# Reading a minibinder's interface with a bacterial AAA+ ATPase domain protein

The target was a bacterial AAA+ ATPase domain-containing protein, possibly just one domain of it: MSHLAEDLYKEIADGKNILLVGPTDSGKTWYVKNTLMPFLQEKNQKILYCSDSDSIPEGTRDFDILIIDEIETLLDQSFLEANSNDPEPYYSKEYLDKVENWHAKLKKLDVPGIFILTRNKPEEIKNLVDNYDELDWGAKVKSFVFERREQTPWRSPV

The starting binder was 78 residues long: MSELEELKKELEEIFKEIKEKAEENKKAGEYNFKVEKKLPGVDINFDLSLTEGEKEVFIDTLDELREIELRKLEKALQ

Predicted structure:
């Protein structure tokens, strides 16, 4: 049985970005901080961890892997479209400009990314995994699902 | 048995104990989990405040964590 960190690292070596998706309290952030990051550090990878979108770096820096937690607002295209059409918009123009700026920064980075996303509905997770292999800023991803063992009696058909 | 093999066996027993304690901690519904163990080149220190989901992930990844510590032990004894 391969360890999850080895599988993630193999995909990164193949030129993929990683999307870690699962419900609230599925342990995604804890896994990243306490297992994945130590594993990557043992592989001599320099990691930049961003706890939010405001920390996304400008251009390429001296690190090998970017990790961004809580990317929900980066992915909601319909949220942005609805706001732009509303005469009394829920979100300010300043916020919409920030999201566009975050996308622009992400498009310029030339390092693999690991992106952490919370989705609570199994149907949304399945749709995302089945139909989204590219994030809104053009990053191609391989998705890995975090779920609790009681919720999935059988995890892998192979 | 060589010194390295004895320490590897001790590391495996340490992680077996950690897993047993983590399972008991989860069953008891306790939020905090603490364990500290030292070997040459290996400093195992878990001082954690874990939600239910985080405990499941912690328990499920203990084998990965053990392998990381094993590599440190092997380097320390070269």
């Amino acid at each position: 049985m391969s360890h999850l960190a080895e599988d993630l690292y193999k995909e990164i070596a193949d030129g993929k970005n990683i999307l870690l998706v699962g419900p609230t309290d599925s342990g995604k952030t804890w896994y990243v901080k306490n297992t994945l990051m130590p594993f990557l550090q043992e592989k001599n990878q320099k990691i930049l961890y961003c706890s939010d979108s405001d920390s996304i770096p400008e251009g390429t820096r001296d690190f090998d892997i970017l990790i961004i937690d809580e990317i929900e607002t980066l992915l909601d295209q319909s949220f942005l479209e609805a706001n732009s059409n509303d005469p009394e918009p829920y979100y300010s123009k300043e916020y919409l400009d920030k999201v566009e700026n975050w996308h622009a920064k992400l498009k310029k980075l030339d390092v693999p990314g690991i992106f952490i996303l919370t989705r609570n509905k199994p149907e949304e997770i399945k749709n995302l995994v089945d139909n989204y292999d590219e994030l809104d800023w053009g990053a191609k991803v391989k998705s890995f699902v975090f779920e609790r063992r009681e919720q999935t009696p059988w995890r892998s058909p192979v | 048995m060589s010194e390295l093999e004895e320490l590897k066996k001790e590391l495996e027993e340490i992680f077996k104990e950690i897993k047993e304690k983590a399972e008991e901690n989860k069953k008891a519904g306790e939020y905090n989990f603490k364990v500290e163990k030292k070997l040459p080149g290996v400093d195992i220190n878990f001082d954690l405040s874990l939600t239910e989901g985080e405990k499941e992930v912690f328990i499920d990844t203990l084998d990965e964590l053990r392998e990381i510590e094993l590599r440190k032990l092997e380097k320390a004894l070269q």

The site included a helical surface on the target, with A5, E6, W30, Y31, T35, P38, F39 and E42. Beside it lay the strand residue F146 and loops carrying H3, D25, G27, R148 and R149. The binder met this site mainly through its second helix.

All structures and binding effects here are model predictions, and experiments might show something different.

## 1. D to L at position 63

Binder D63, in the second helix, only grazed target H3. After the swap to L, predicted affinity was much lower. The model found no reliable pose. So slight a contact does not explain the loss, though a greasy side chain may be unwelcome at this edge.

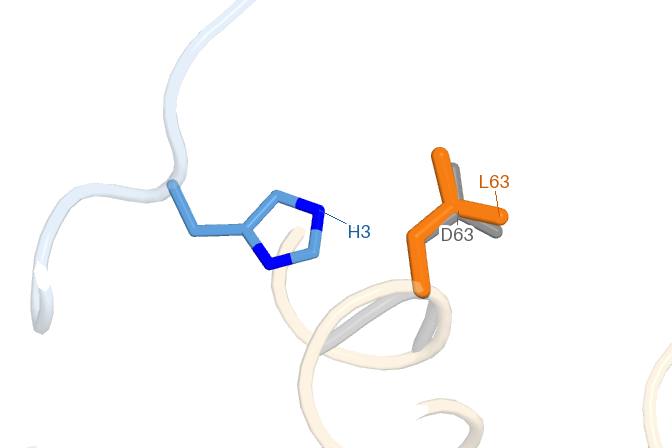
D to L at position 63, laid onto the earlier pose near target H3, with the old side chain gray, the new one orange and target residues blue. Dashes in these pictures mark polar contacts in a single prediction; the description keeps to bonds found in a majority of the models.

## 2. V to A at position 57

Binder V57, in the same helix, packed against target G27, W30, Y31 and F146. The A variant probably bound far less strongly. It could not be placed with confidence. Alanine lacks valine's branching methyl groups and likely left this aromatic pocket underfilled.

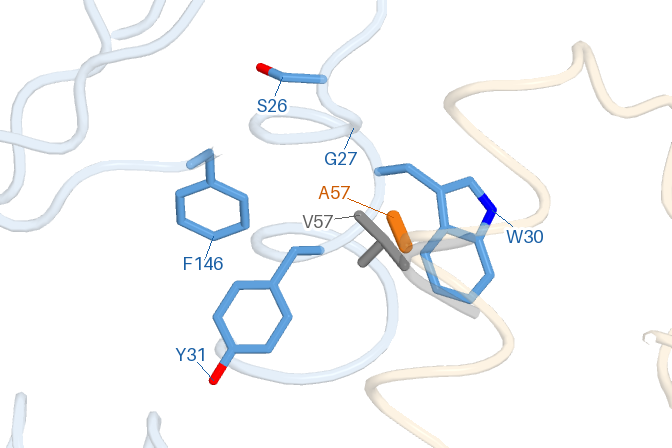
V to A at position 57, laid onto the earlier pose among target G27, W30, Y31 and F146.

## 3. E to A at position 64

Binder E64 lay against target H3 and T35 and hydrogen-bonded to Y31 and the backbone of A5. Introducing A sharply decreased predicted affinity. No dependable pose remained. Alanine can neither reach as far nor accept those bonds, which suggests that the glutamate was an anchor.

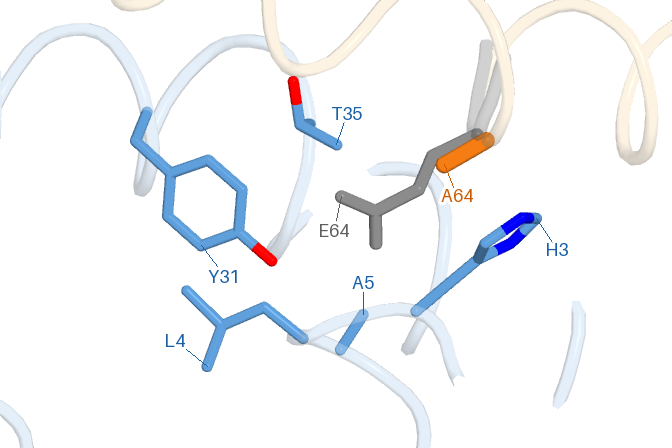
E to A at position 64, laid onto the earlier pose beside target H3, L4, A5, Y31 and T35.

## 4. D to G at position 60

Binder D60 formed a salt bridge with target R149. The swap to G was marked as probably a much worse binder. Its placement became uncertain. Glycine removes the charge and also tends to destabilize helices, and either effect could have contributed.

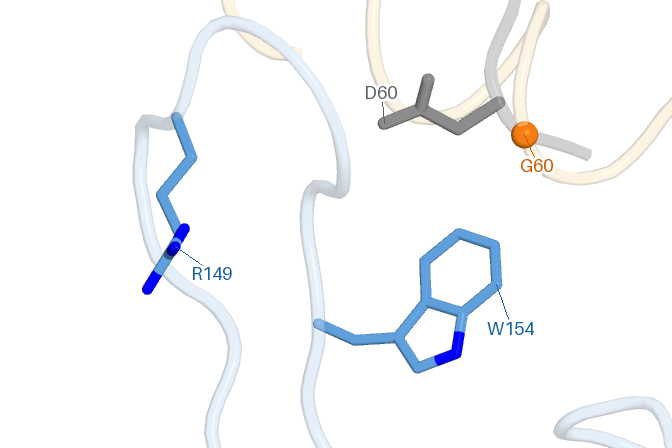
D to G at position 60, with target R149 and W154.

## 5. L to K at position 77

Binder L77, near the end of the second helix, had no lasting contact with the target. The K form was predicted to perform on a par with the best design so far, and was not kept. K77 also stayed clear of the target, which may explain the tolerance. Elsewhere, binder E56 gained a hydrogen bond to the backbone of target R149, while binder L48 left target W30.

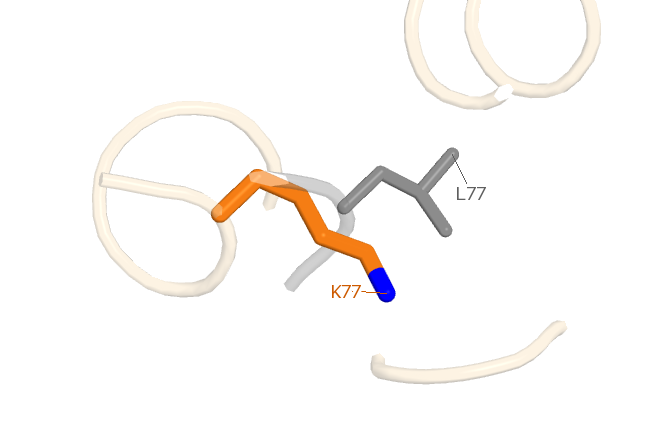
L to K at position 77, with no target residue close enough to draw.

## 6. V to L at position 57

This design returned to binder V57 and its pocket of target G27, W30, Y31 and F146. After the swap to L, computed affinity was far lower. The model could not settle on a pose. Leucine is also hydrophobic, but it is longer and branches farther from the backbone, so shape apparently mattered.

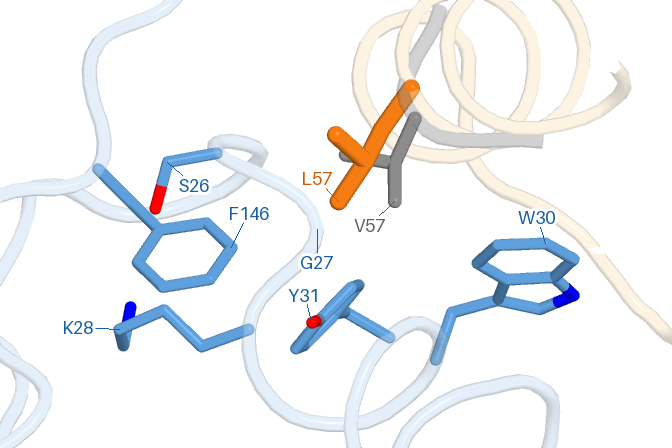
L in place of V at position 57, with target G27, W30, Y31 and F146.

## 7. V to I at position 57

Isoleucine offered the same pocket the branching of binder V57 plus an extra carbon. The I variant probably bound much less strongly. Again there was no trustworthy pose. With A, L and I all faring badly, the pocket seemed closely matched to valine's size and shape.

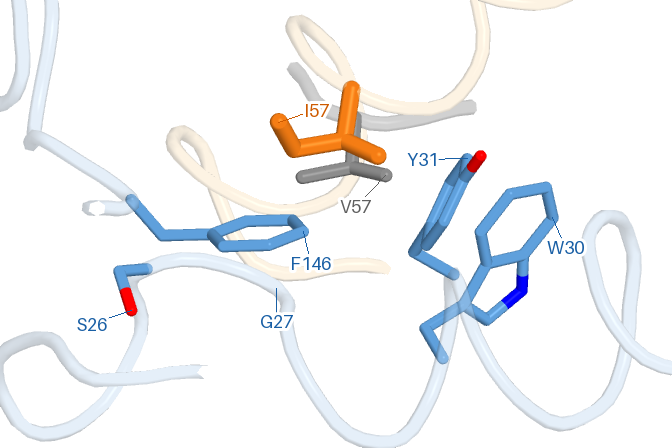
V to I at position 57, with target G27, W30, Y31 and F146.

## 8. T to S at position 61

Binder T61 packed against target Y31 and hydrogen-bonded to target T35. Introducing S greatly increased predicted affinity, and this became the best design so far.

S61 touched both residues only lightly, but binder E64 now packed against Y31, and binder E56 hydrogen-bonded to the backbone of target R149. Removing threonine's methyl group may have let the helix settle more comfortably. The E56 bond had also appeared in design 5 without benefit, so it was unlikely to be the whole reason.

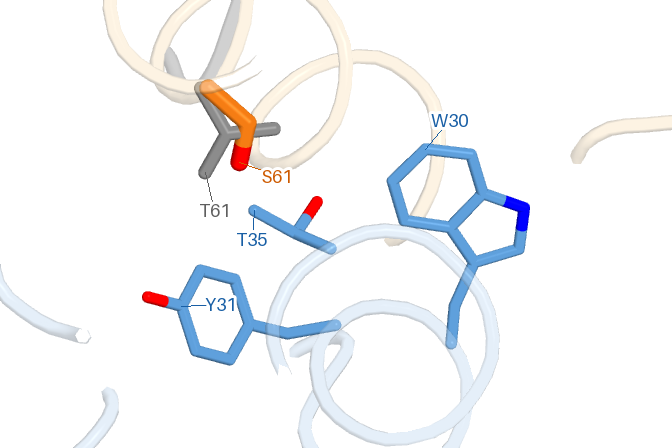
T to S at position 61, with target W30, Y31 and T35.

## 9. K to M at position 55

Binder K55, early in the second helix, made no steady contact with the target. The swap to M, added to S61, was judged probably a better binder and was carried forward. M55 made no steady contact either, so the interface did not explain the gain. An effect within the binder itself was possible.

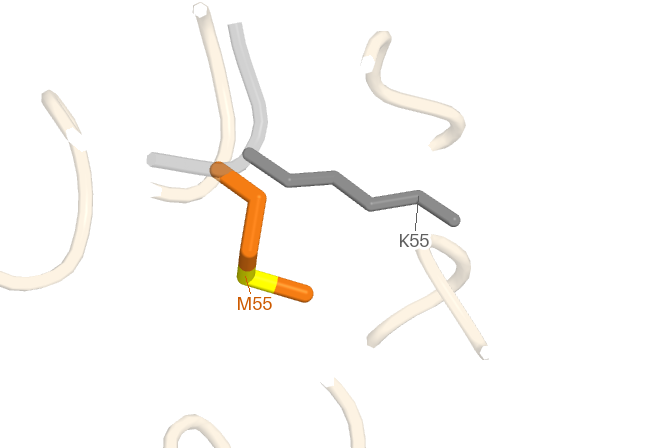
K to M at position 55, with no target residue within drawing range.

## 10. G to N at position 53

Binder G53 hydrogen-bonded through its backbone to target D25. The N form was predicted to perform worse than the best design so far.

N53 packed against D25 and bonded to its backbone, and binder V57 regained contact with target F146. However, binder T51 lost its hydrogen bond to D25. The added side chain may have disturbed a close approach that glycine allowed.

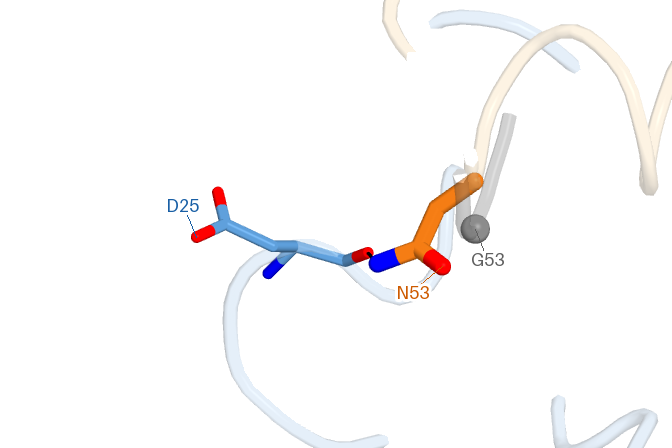
G to N at position 53, with target D25.

## 11. K to L at position 26

Binder K26, in the first helix, had no persistent target contact. After the swap to L, predicted affinity was higher, and L26 joined M55 and S61 in the best design so far.

L26 merely brushed target R149, but binder E23 gained a salt bridge to that arginine. Binder E52 also packed against target R148, and binder S61 hydrogen-bonded to target T35. Removing a positive charge near R149 plausibly made it easier for the binder's acids to engage this loop.

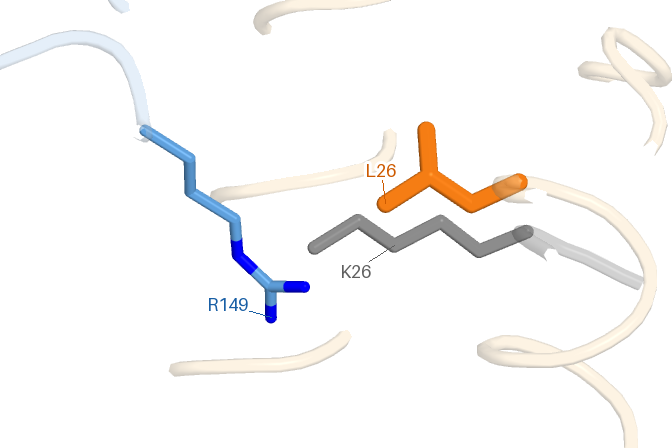
K to L at position 26, with target R149.

## 12. R to E at position 71

Binder R71 formed a salt bridge with target E6, although it also sat near the like-charged target K43. The E variant probably bound far less strongly.

The bridge disappeared, E71 lay near the negative target E42, and binder S61 lost its hold on target Y31 and T35. Despite K43, this patch seemed to favor a positive partner.

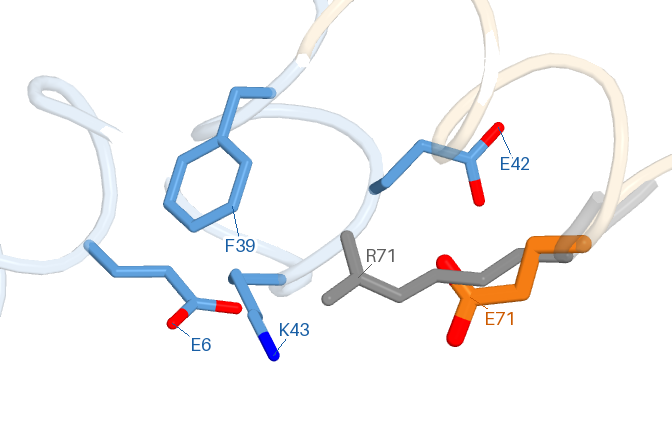
R to E at position 71, with target E6, F39, E42 and K43.

## 13. E to T at position 56

Binder E56 packed against target R148 and R149, forming a salt bridge with R148 and a hydrogen bond to the backbone of R149. Introducing T steeply decreased computed affinity. No convincing pose emerged. Threonine is short and uncharged, and probably could not replace glutamate's grip on the loop.

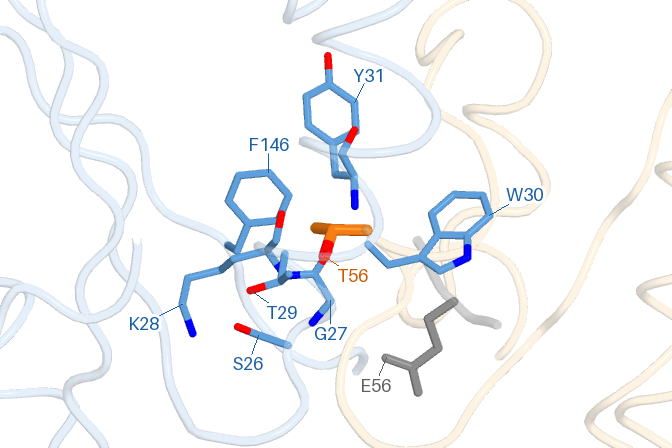
T replacing E at position 56, laid onto the earlier pose, with target residues S26 to Y31 and F146.

## 14. T to S at position 51

Binder T51, in the loop before the second helix, hydrogen-bonded to target D25. The swap to S came out as probably a neutral change and was not kept. S51 preserved the bond, suggesting that the methyl group added little. Farther away, binder R71 no longer sat close to target K43.

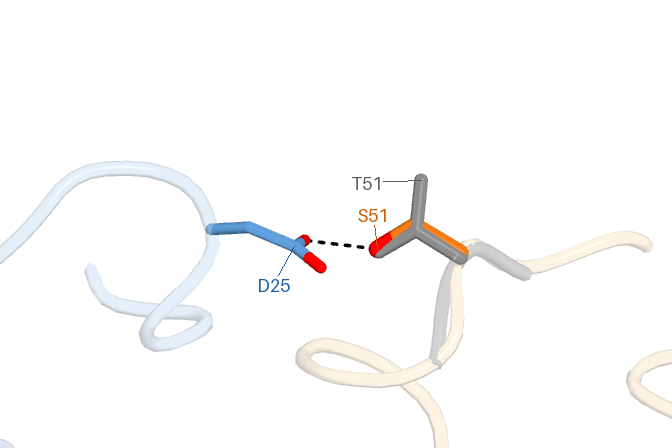
T to S at position 51, with target D25.

## 15. E to W at position 52

Binder E52 packed against target R148 and formed a salt bridge with it. The W form was predicted to perform worse than the best design so far. W52 still lay against R148, but the bridge was gone, as was the backbone bond from binder G53 to target D25. Aromatic packing apparently did not make up for these polar interactions.

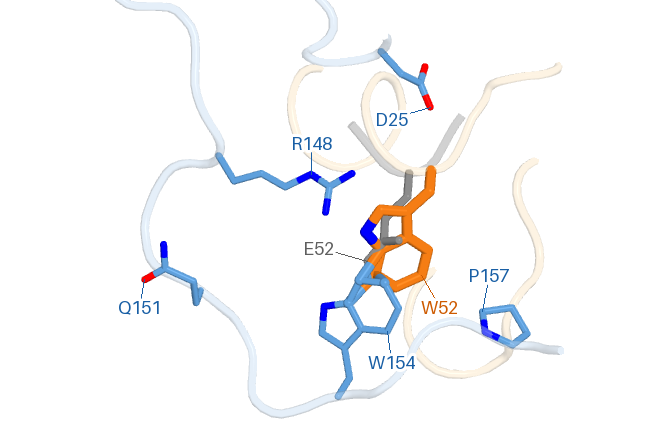
E to W at position 52, with target D25, R148, Q151, W154 and P157.

## 16. D to E at position 63

By this stage, binder D63 packed against target H3. After the swap to E, predicted affinity was about the same, and D was retained. E63 only skimmed target S2. Together with the leucine result in design 1, this suggested that an acidic, or at least polar, side chain mattered more than the exact contact.

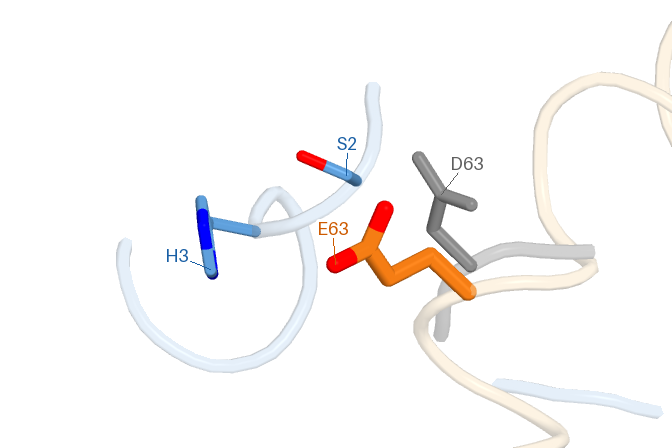
D to E at position 63, with target S2 and H3.

## 17. E to S at position 67

Binder E67 also rested against target H3. The S variant probably bound about as strongly, and was not carried forward. S67 scarcely reached H3, so neither glutamate's length nor its charge seemed essential here.

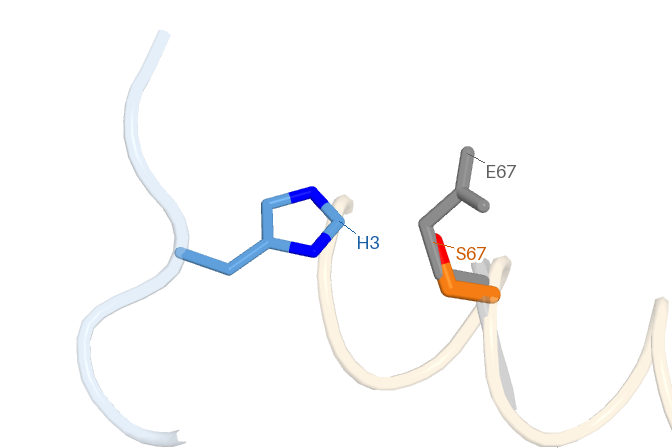
E to S at position 67, with target H3.

## 18. K to W at position 75

Binder K75, late in the second helix, formed a salt bridge with target E42. Introducing W greatly decreased predicted affinity. The model no longer placed the binder confidently. Tryptophan cannot supply the positive charge, and its bulk may have been an added burden.

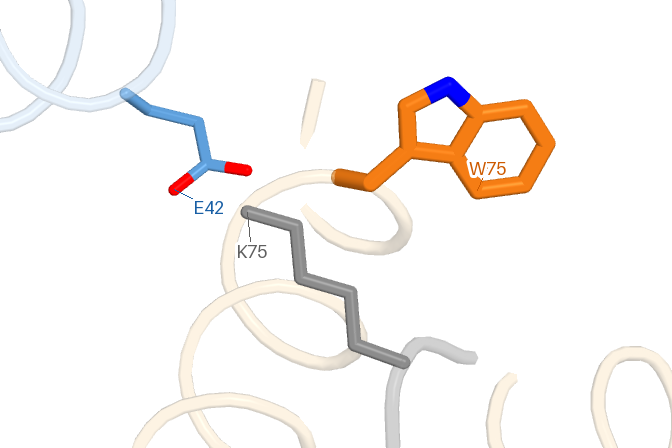
K to W at position 75, laid onto the earlier pose beside target E42.

## 19. E to Q at position 67

Glutamine offered a similar shape, without the charge, in place of binder E67 beside target H3. The swap was rated probably neutral for binding and was not kept. Q67 had no steady target contact, while binder D63 picked up packing against target S2. As with serine, the contact between position 67 and H3 appeared dispensable.

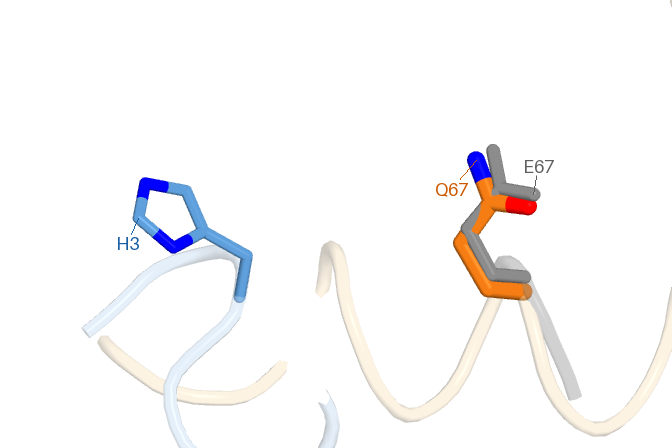
E to Q at position 67, with target H3.

## What this target wants from a binder

The best design overall was design 11, which combined T to S at position 61, K to M at position 55 and K to L at position 26. It was predicted to bind far better than the start, with a confidently modelled interface.

Its sequence was: MSELEELKKELEEIFKEIKEKAEENLKAGEYNFKVEKKLPGVDINFDLSLTEGEMEVFIDSLDELREIELRKLEKALQ

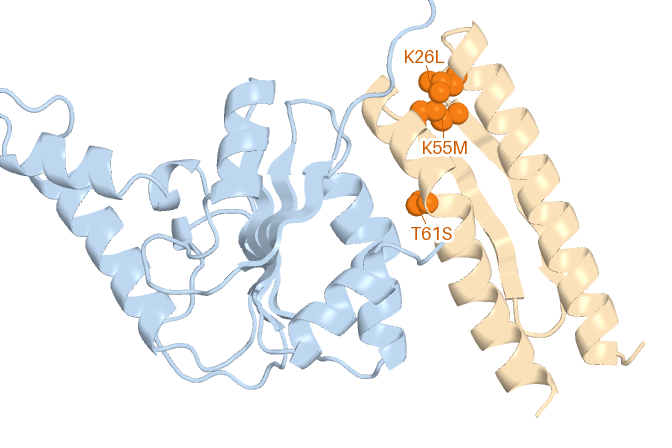
The whole final complex, with the target pale blue, the binder pale orange and the side chains that differ from the start as orange spheres.

At the center, the predictions favored valine at binder position 57, against target G27, W30, Y31 and F146. They also favored a small serine at 61, beside target Y31 and T35, and glutamate at 64, bonding to target Y31 and the backbone of L4 and A5. Binder L50, E54 and F58 packed against target W30, and binder L65 and I68 against target T35, P38 and F39, though these positions were never varied.

Around that center, the predictions favored complementary charges. Acids at binder positions 52, 56 and 60, joined by E23, met target R148 and R149. Positive side chains at binder 71 and 75 met target E6 and E42. Near target D25, a hydroxyl at binder 51 and glycine at 53 suited the close approach.

At the margins, binder position 63 accepted either acid, 67 accepted other polar residues, and 77 accepted lysine. Leucine at 26 and methionine at 55 were favored over lysine, although the latter gain remained unexplained.

The predictions argued against resizing V57, adding a side chain at 53, placing leucine at 63, removing E64's hydrogen bonds, or giving up the charges at 52, 56, 60, 71 and 75.